Designing a minibinder against a DUF7673 family protein

The target is a DUF7673 family protein from Burkholderiaceae.

Target sequence: MNYTANQHRASRLKKLPPLRERFATDSGAQAAHRLFDICWRHAGGSTSPVAEFLVGLYNKNYAGGDPAWLCKWTDDATFDDIIATMRWIRANSQYEIHHVCSGDGGAVMLELMQRFELWPRREPE

Starting binder: MREEIRRYLRRLAELLDAALDNGMDPEDFMRQVDDLQEALADIPEYYRRMREVFQLLRDAADVIAGGEEEKEEARRKFRRAARRVLRELN

In silico complex, binder last:
């Protein structure tokens, strides 16, 4: 039996914060925010290549998106958003991935880490 | 500029110490870390120098409920990174 429902407590953030206003017309930030939205709609309790990708961009000690998993287990639209997100991070290295959210970015990341069981810290390989 | 960064690092040190000494809620700690980092997002010349410091703070969230040796290691890593940042400003 999967006990992830007991591990996945009610989020302190009931809604994903909207895209940060400064990025309102930024297609890369929009792509990243769609990836957060995919994870936010997920019930939790199972691994997600998108969640691990986002958390890995936030802190490599908790996850680090598996290229094979990202390539083979995402649909075309999600994969395109992953690529656009990587391009956005490369072009906007002064920001962290969670800065695409309008405030509360740290709480968003903590919720994702808890929801997808990436907390506590993962042993580095 | 150097005095501003030193003041900023002092605020981060105080946050870390409060979290480790008083057992701060990890969600509150991470929110405060994120808020402080967002203040630097609009000042690109500081981001590169401060990135390691913020990463160490995020790592410290894991040890808030941990033993004293882990907490001392987290403090030591922070102080070392902070001193590196200050040296690189001049």
């Amino acid at each position: 039996m999967n006990y992830t429902a007991n591990q996945h407590r009610a989020s302190r953030l009931k809604k994903l914060p909207p895209l940060r206003e400064r990025f309102a017309t930024d297609s890369g930030a929009q792509a990243a925010h769609r990836l957060f939205d995919i994870c936010w709609r997920h019930a939790g309790g199972s691994t997600s290549p998108v969640a691990e990708f986002l958390v890995g961009l936030y802190n490599k000690n908790y996850a680090g998106g598996d290229p094979a998993w990202l390539c083979k287990w995402t649909d075309d639209a999600t994969f395109d958003d992953i690529i656009a997100t990587m391009r956005w991070i490369r072009a906007n290295s002064q920001y962290e991935i969670h800065h695409v959210c309008s405030g509360d970015g740290g709480a968003v990341m903590l919720e994702l880490m808890q929801r997808f069981e990436l907390w506590p810290r993962r042993e580095p390989e | 500029m150097r005095e501003e960064i030193r003041r900023y690092l002092r605020r981060l040190a105080e946050l870390l110490d409060a979290a480790l000494d008083n057992g701060m809620d990890p969600e509150d700690f991470m929110r405060q870390v994120d808020d402080l980092q967002e203040a630097l997002a609009d000042i690109p010349e500081y981001y590169r120098r401060m990135r390691e410091v913020f990463q160490l703070l995020r790592d410290a969230a894991d040890v808030i409920a941990g033993g004293e040796e882990e907490k001392e290691e987290a403090r030591r890593k922070f102080r070392r990174a902070a001193r590196r940042v200050l040296r690189e400003l001049n």

All structures here are computed, and each verdict on binding is a prediction rather than a measurement.

What happens when the starting binder receives E27L in helix 2, with Y47R and R51K in helix 3? The design comes out level in the prediction, so the starting binder remains the parent, the best design so far. The parent has no reliable placement on the target. Here L27 rests against target L110 and W119, R47 grazes Q94, and K51 hydrogen bonds to the backbone of S93 and Y95, but these contacts bring no clear advantage.

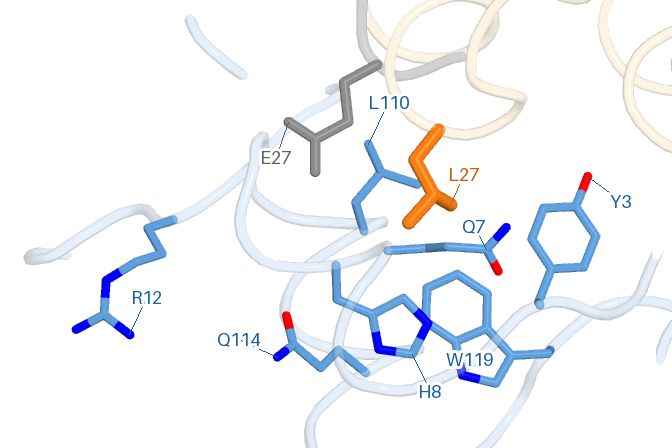
E27L is shown near target L110, Q114 and W119, with the old side chain gray, the new one orange and target residues blue. The close-ups each come from a single predicted structure, whose polar contacts are dashed; only those that persist from model to model count as bonds in the text.

How does the replacement R58G in binder helix 3 fare? It is predicted to bind worse and is dropped. Neither design docks convincingly, so contacts cannot explain the difference. Glycine removes a positive charge and tends to loosen helices, and either could matter.

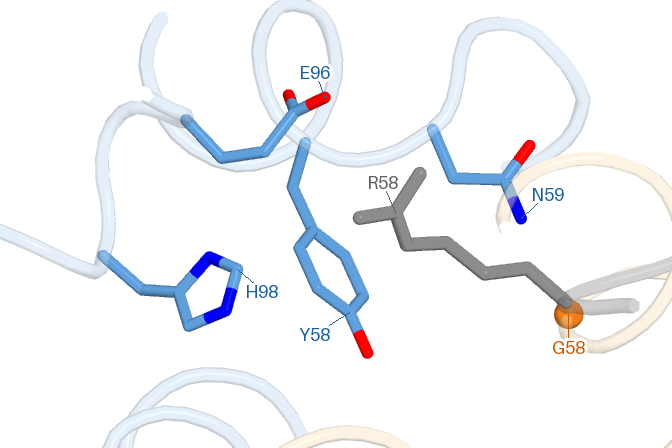
R58G is shown with target Y58, N59, E96 and H98.

What is the effect of P26E, E27A and M30Q, all in binder helix 2? The design falls behind in the prediction, and the parent stays. Again there is no dependable complex to inspect. Trading proline and methionine for polar residues may remove useful nonpolar surface, but the replacements cannot be judged separately.

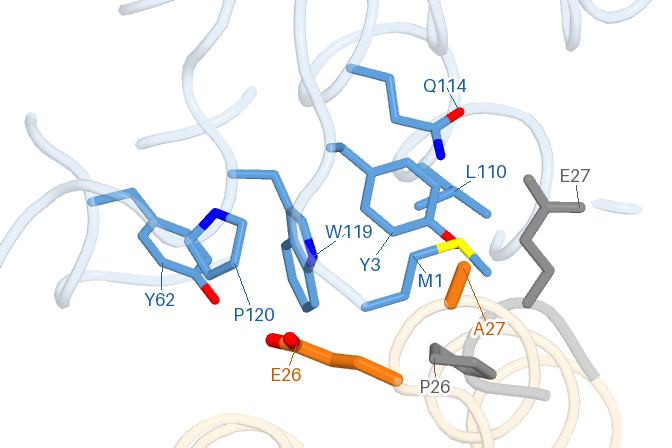
E27A and P26E are shown near target Y3, L110, Q114 and W119.

What follows from N22E in binder helix 1, D34E in helix 2 and G67S in a loop? This design is predicted to bind better and becomes the parent. Where there was no settled arrangement, binder E34 now hydrogen bonds to target Y58 and H98 and packs against Y58 and G106. Binder E22 and S67 make no lasting target contact. Glutamate's extra reach is a plausible explanation, though this design does not isolate it.

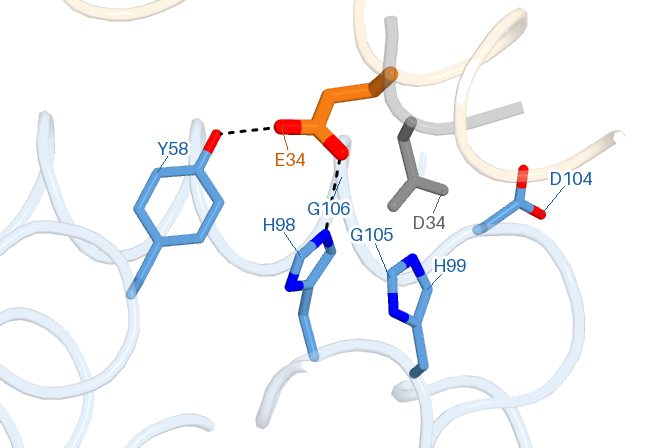
D34E is shown with target Y58, H98, G105 and G106.

How does the binder respond to E38P and A41F in helix 2, with D62E in helix 3? It comes out far behind in the prediction, and all three are discarded. In the parent, E38 forms a salt bridge with target R20, and A41 only brushes R20, R22 and Y95. Binder D62 hydrogen bonds to target Y62 and W119 and pairs with R121. The new design has no credible docking. Proline may disrupt helix 2, although the other replacements could contribute.

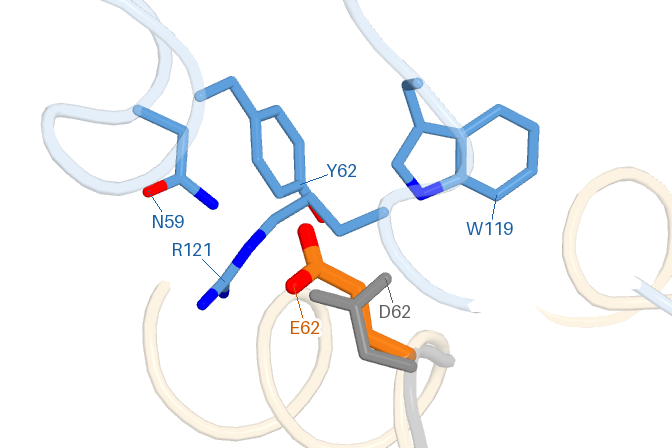
D62E is overlaid on the parent's pose near target N59, Y62, W119 and R121.

What comes of the binder loop replacements D42E and A65V, together with R58Y in helix 3? The design is predicted to bind worse, so the parent is retained. Position 42 keeps its salt bridge with target R22, and position 65 trades a glancing contact with R122 for packing on Y3. The new tyrosine still lies against target Y58 but cannot make arginine's salt bridge with E96. Binder E34 also loses its hydrogen bond to target Y58. These polar losses may outweigh the added packing.

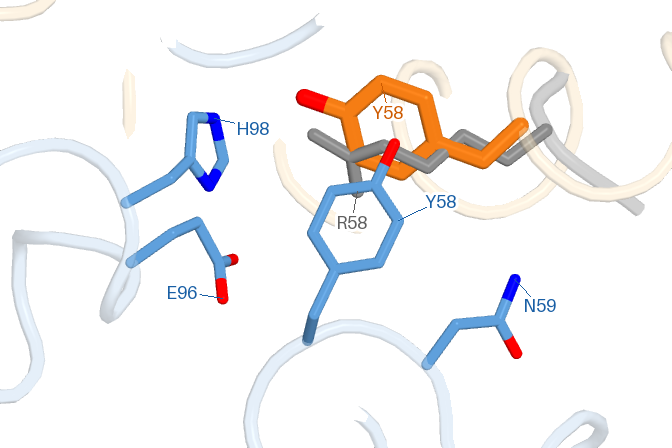
R58Y is shown beside target Y58, N59, E96 and H98.

What does P44M in binder helix 3 do? Predicted binding is far worse, and the proline stays. P44 packs against target Q94, whereas the methionine design finds no trustworthy position on the target. Proline's rigid ring may shape the start of this helix in a way that a flexible side chain cannot.

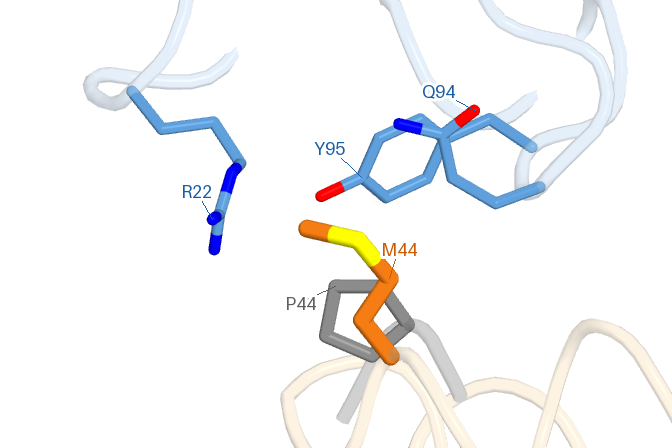
P44M is overlaid on the parent's pose beside target R22, Q94 and Y95.

Where does Q37H in binder helix 2 leave the design? It comes out ahead in the prediction and becomes the parent. Glutamine hydrogen bonds to target E96 and packs on H99, while histidine gives up that bond and packs against both. Binder E27 gains contact with target W119, though P44, Y47 and R51 lose some packing. A flat ring may fit this surface well enough to offset the losses.

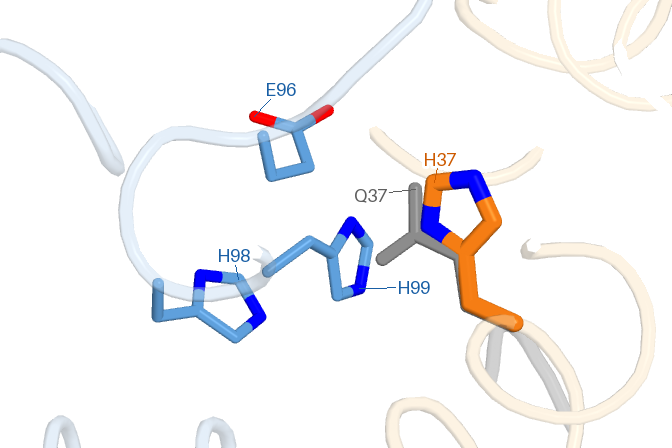
Q37H is shown with target E96, H98 and H99.

What if E34D in binder helix 2 is combined with R58K and V63P in helix 3? The design is predicted to bind far worse and is set aside. In the parent, E34 hydrogen bonds to target Y58 and H98, R58 forms a salt bridge with E96, and V63 has no stable target contact. No convincing complex remains after the replacements. Shorter side chains or a proline within the helix could be responsible, and this design cannot say which.

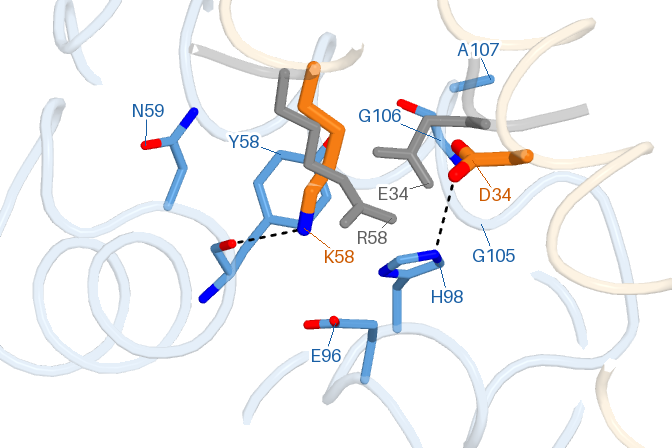
E34D and R58K are shown near target Y58, N59, E96 and H98.

How does V63P in binder helix 3 fare alone? It lands far behind in the prediction, leaving the parent unchanged. Neither valine nor proline touches the target consistently, and the scattered gains and losses elsewhere do not explain the drop. Proline cannot donate a backbone hydrogen bond, so it probably disturbs the helix carrying binder R58 and D62. It could therefore account for the previous result by itself.

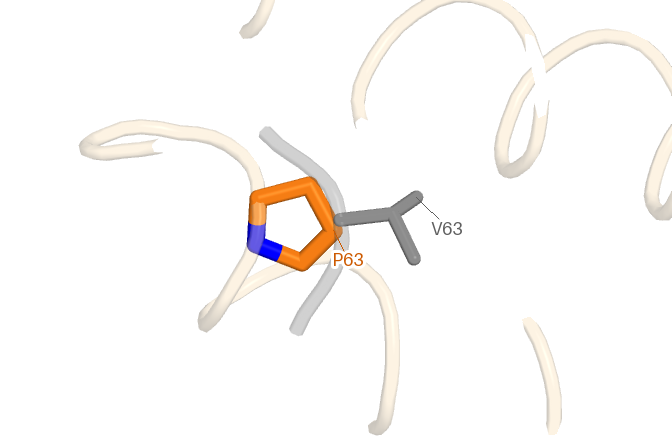
V63P is shown with no target residue close enough to draw.

What is the result of E27W and A41Y in binder helix 2, with R58K in helix 3? The design is predicted to bind better, and all three pass into the new parent. E27 hydrogen bonds to target Q114 and touches W119, whereas tryptophan spreads across L110, M113, Q114 and W119. A41 scarcely reaches the target, but tyrosine packs on R20, R22, Y95 and H99 and hydrogen bonds to R20. K58 preserves the E96 salt bridge and adds a hydrogen bond to the backbone of target Y58. The large rings probably cover underused surface, though no single replacement can take the credit.

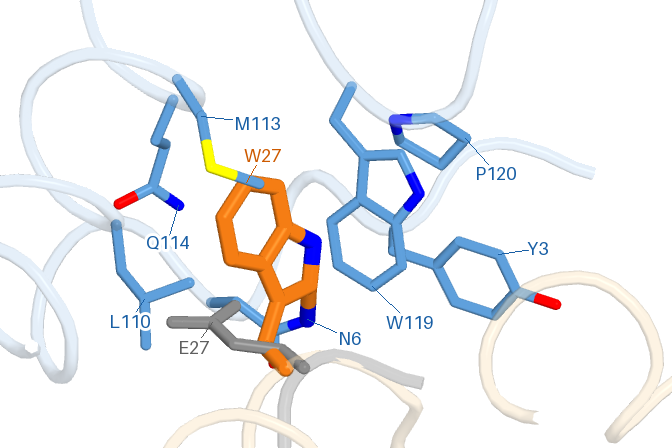
E27W is shown with target L110, M113, Q114 and W119.

What difference does Y47E make in binder helix 3? Predicted binding is about the same, and the parent keeps its tyrosine. That ring packs on target Q94, Y95 and H99. Glutamate loses this packing and puts a negative charge near target E96, while binder E34 gains packing on H98. The contacts do not readily explain the tie, which suggests a tolerant position.

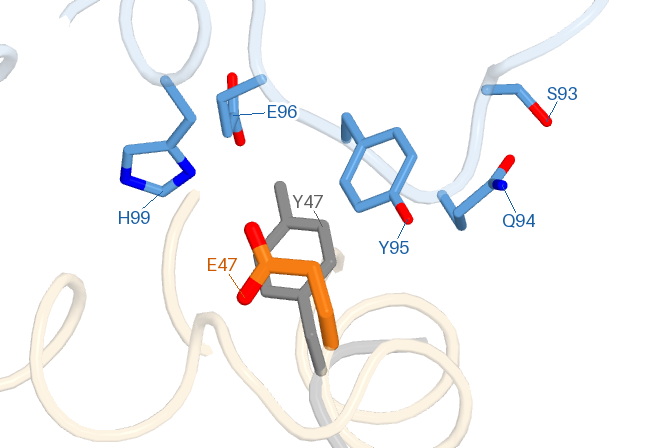
Y47E is shown near target Q94, Y95, E96 and H99.

What happens with the binder loop replacements D25Q and A65S, plus E34T in helix 2? The design comes out far behind in the prediction and is not kept. Parent D25 hydrogen bonds to target N6 and forms a salt bridge with R9, E34 bonds to Y58 and H98, and A65 has no persistent contact. The new design cannot be placed with confidence. Glutamine lacks the charge for R9, and threonine is probably too short to stand in for glutamate, so either may be responsible.

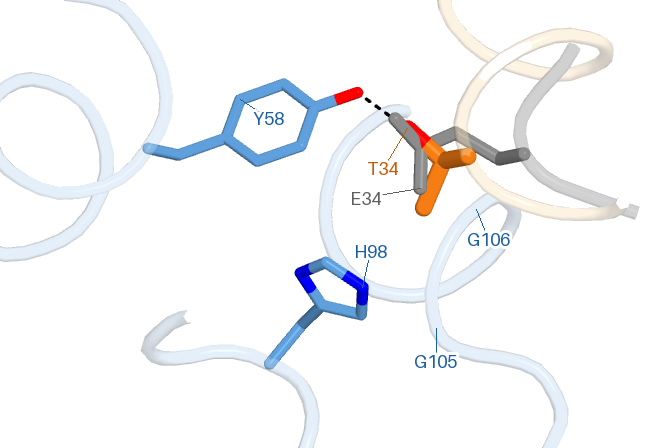
E34T is shown with target Y58, H98, G105 and G106.

How does the single replacement K58Y in binder helix 3 turn out? It is predicted to bind far worse, so lysine stays. K58 packs on target Y58 and N59, hydrogen bonds to the Y58 backbone and pairs with E96. With tyrosine, reliable docking disappears. Together with the earlier glycine and tyrosine designs, this suggests that the position needs a long, positively charged side chain.

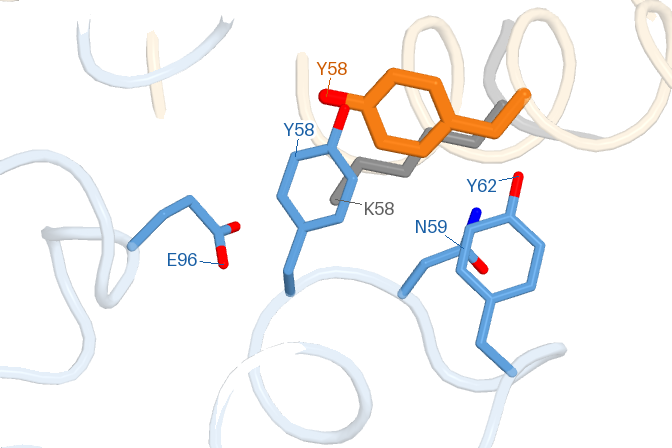
K58Y is shown beside target Y58, N59, Y62 and E96.

What does the charge reversal E38R in binder helix 2 do? The design moves ahead in the prediction and becomes the parent. Glutamate pairs with target R20 and packs on G103, while arginine packs against D104 and forms a salt bridge there. Binder H37 gains a hydrogen bond to target H99, and binder R31 no longer sits near the like charge of target R12. The new pairing and these adjustments seem to outweigh Y41's lost bond to R20 and binder D35's approach to the similarly charged D104.

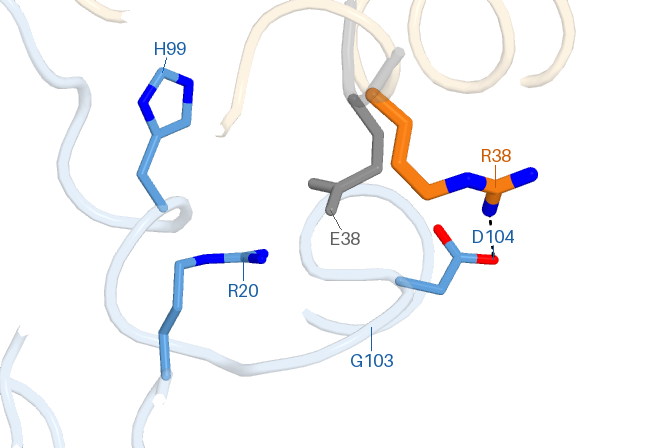
E38R is shown with target R20, H99, G103 and D104.

What is the effect of E34D alone in binder helix 2? The design is predicted to bind far worse, and glutamate is retained. E34 hydrogen bonds to target Y58 and H98, but the shorter aspartate bonds to H98 and H99 and loses Y58. The binder shifts, and its M30 comes off target W119. Since the charge is unchanged, reach appears to be what matters, which also supports D34E as a source of the earlier gain.

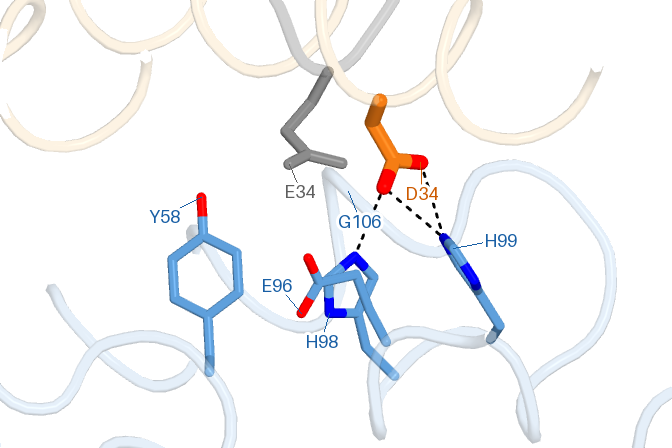
E34D is shown with target Y58, E96, H98, H99 and G106.

The best design overall carries N22E, E27W, D34E, Q37H, E38R, A41Y, R58K and G67S. It is predicted to bind far better than the starting binder, with a confidently modelled interface.

Final binder: MREEIRRYLRRLAELLDAALDEGMDPWDFMRQVEDLHRALYDIPEYYRRMREVFQLLKDAADVIAGSEEEKEEARRKFRRAARRVLRELN

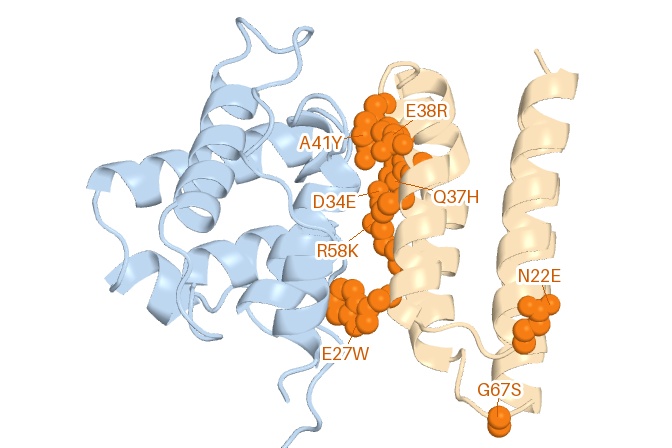
The whole final complex is shown with the target pale blue, the binder pale orange and side chains that differ from the start as orange spheres.

For this target, the predictions favor an interface carried by binder helices 2 and 3. The clearest preferences are glutamate at binder position 34, long enough to reach both target Y58 and H98, and a long positive side chain such as lysine at binder position 58, paired with target E96. They also favor histidine at 37 against target E96 and H99, arginine at 38 against D104, and proline at 44 beside Q94.

Large aromatics appear to suit binder positions 27 and 41, although that evidence comes from a combined design. W27, with P26 and M30, covers the nonpolar target patch around L110 and W119, while Y41 lies against R20, H98 and H99. Binder D42 adds salt bridges to target R20 and R22, and D62 hydrogen bonds to W119. Position 47 appears more forgiving.

The predictions argue against shortening binder residue 34, removing the positive charge at 58, exchanging P44 for methionine, or putting proline into helix 3 at 63, even though that position makes no steady contact with the target.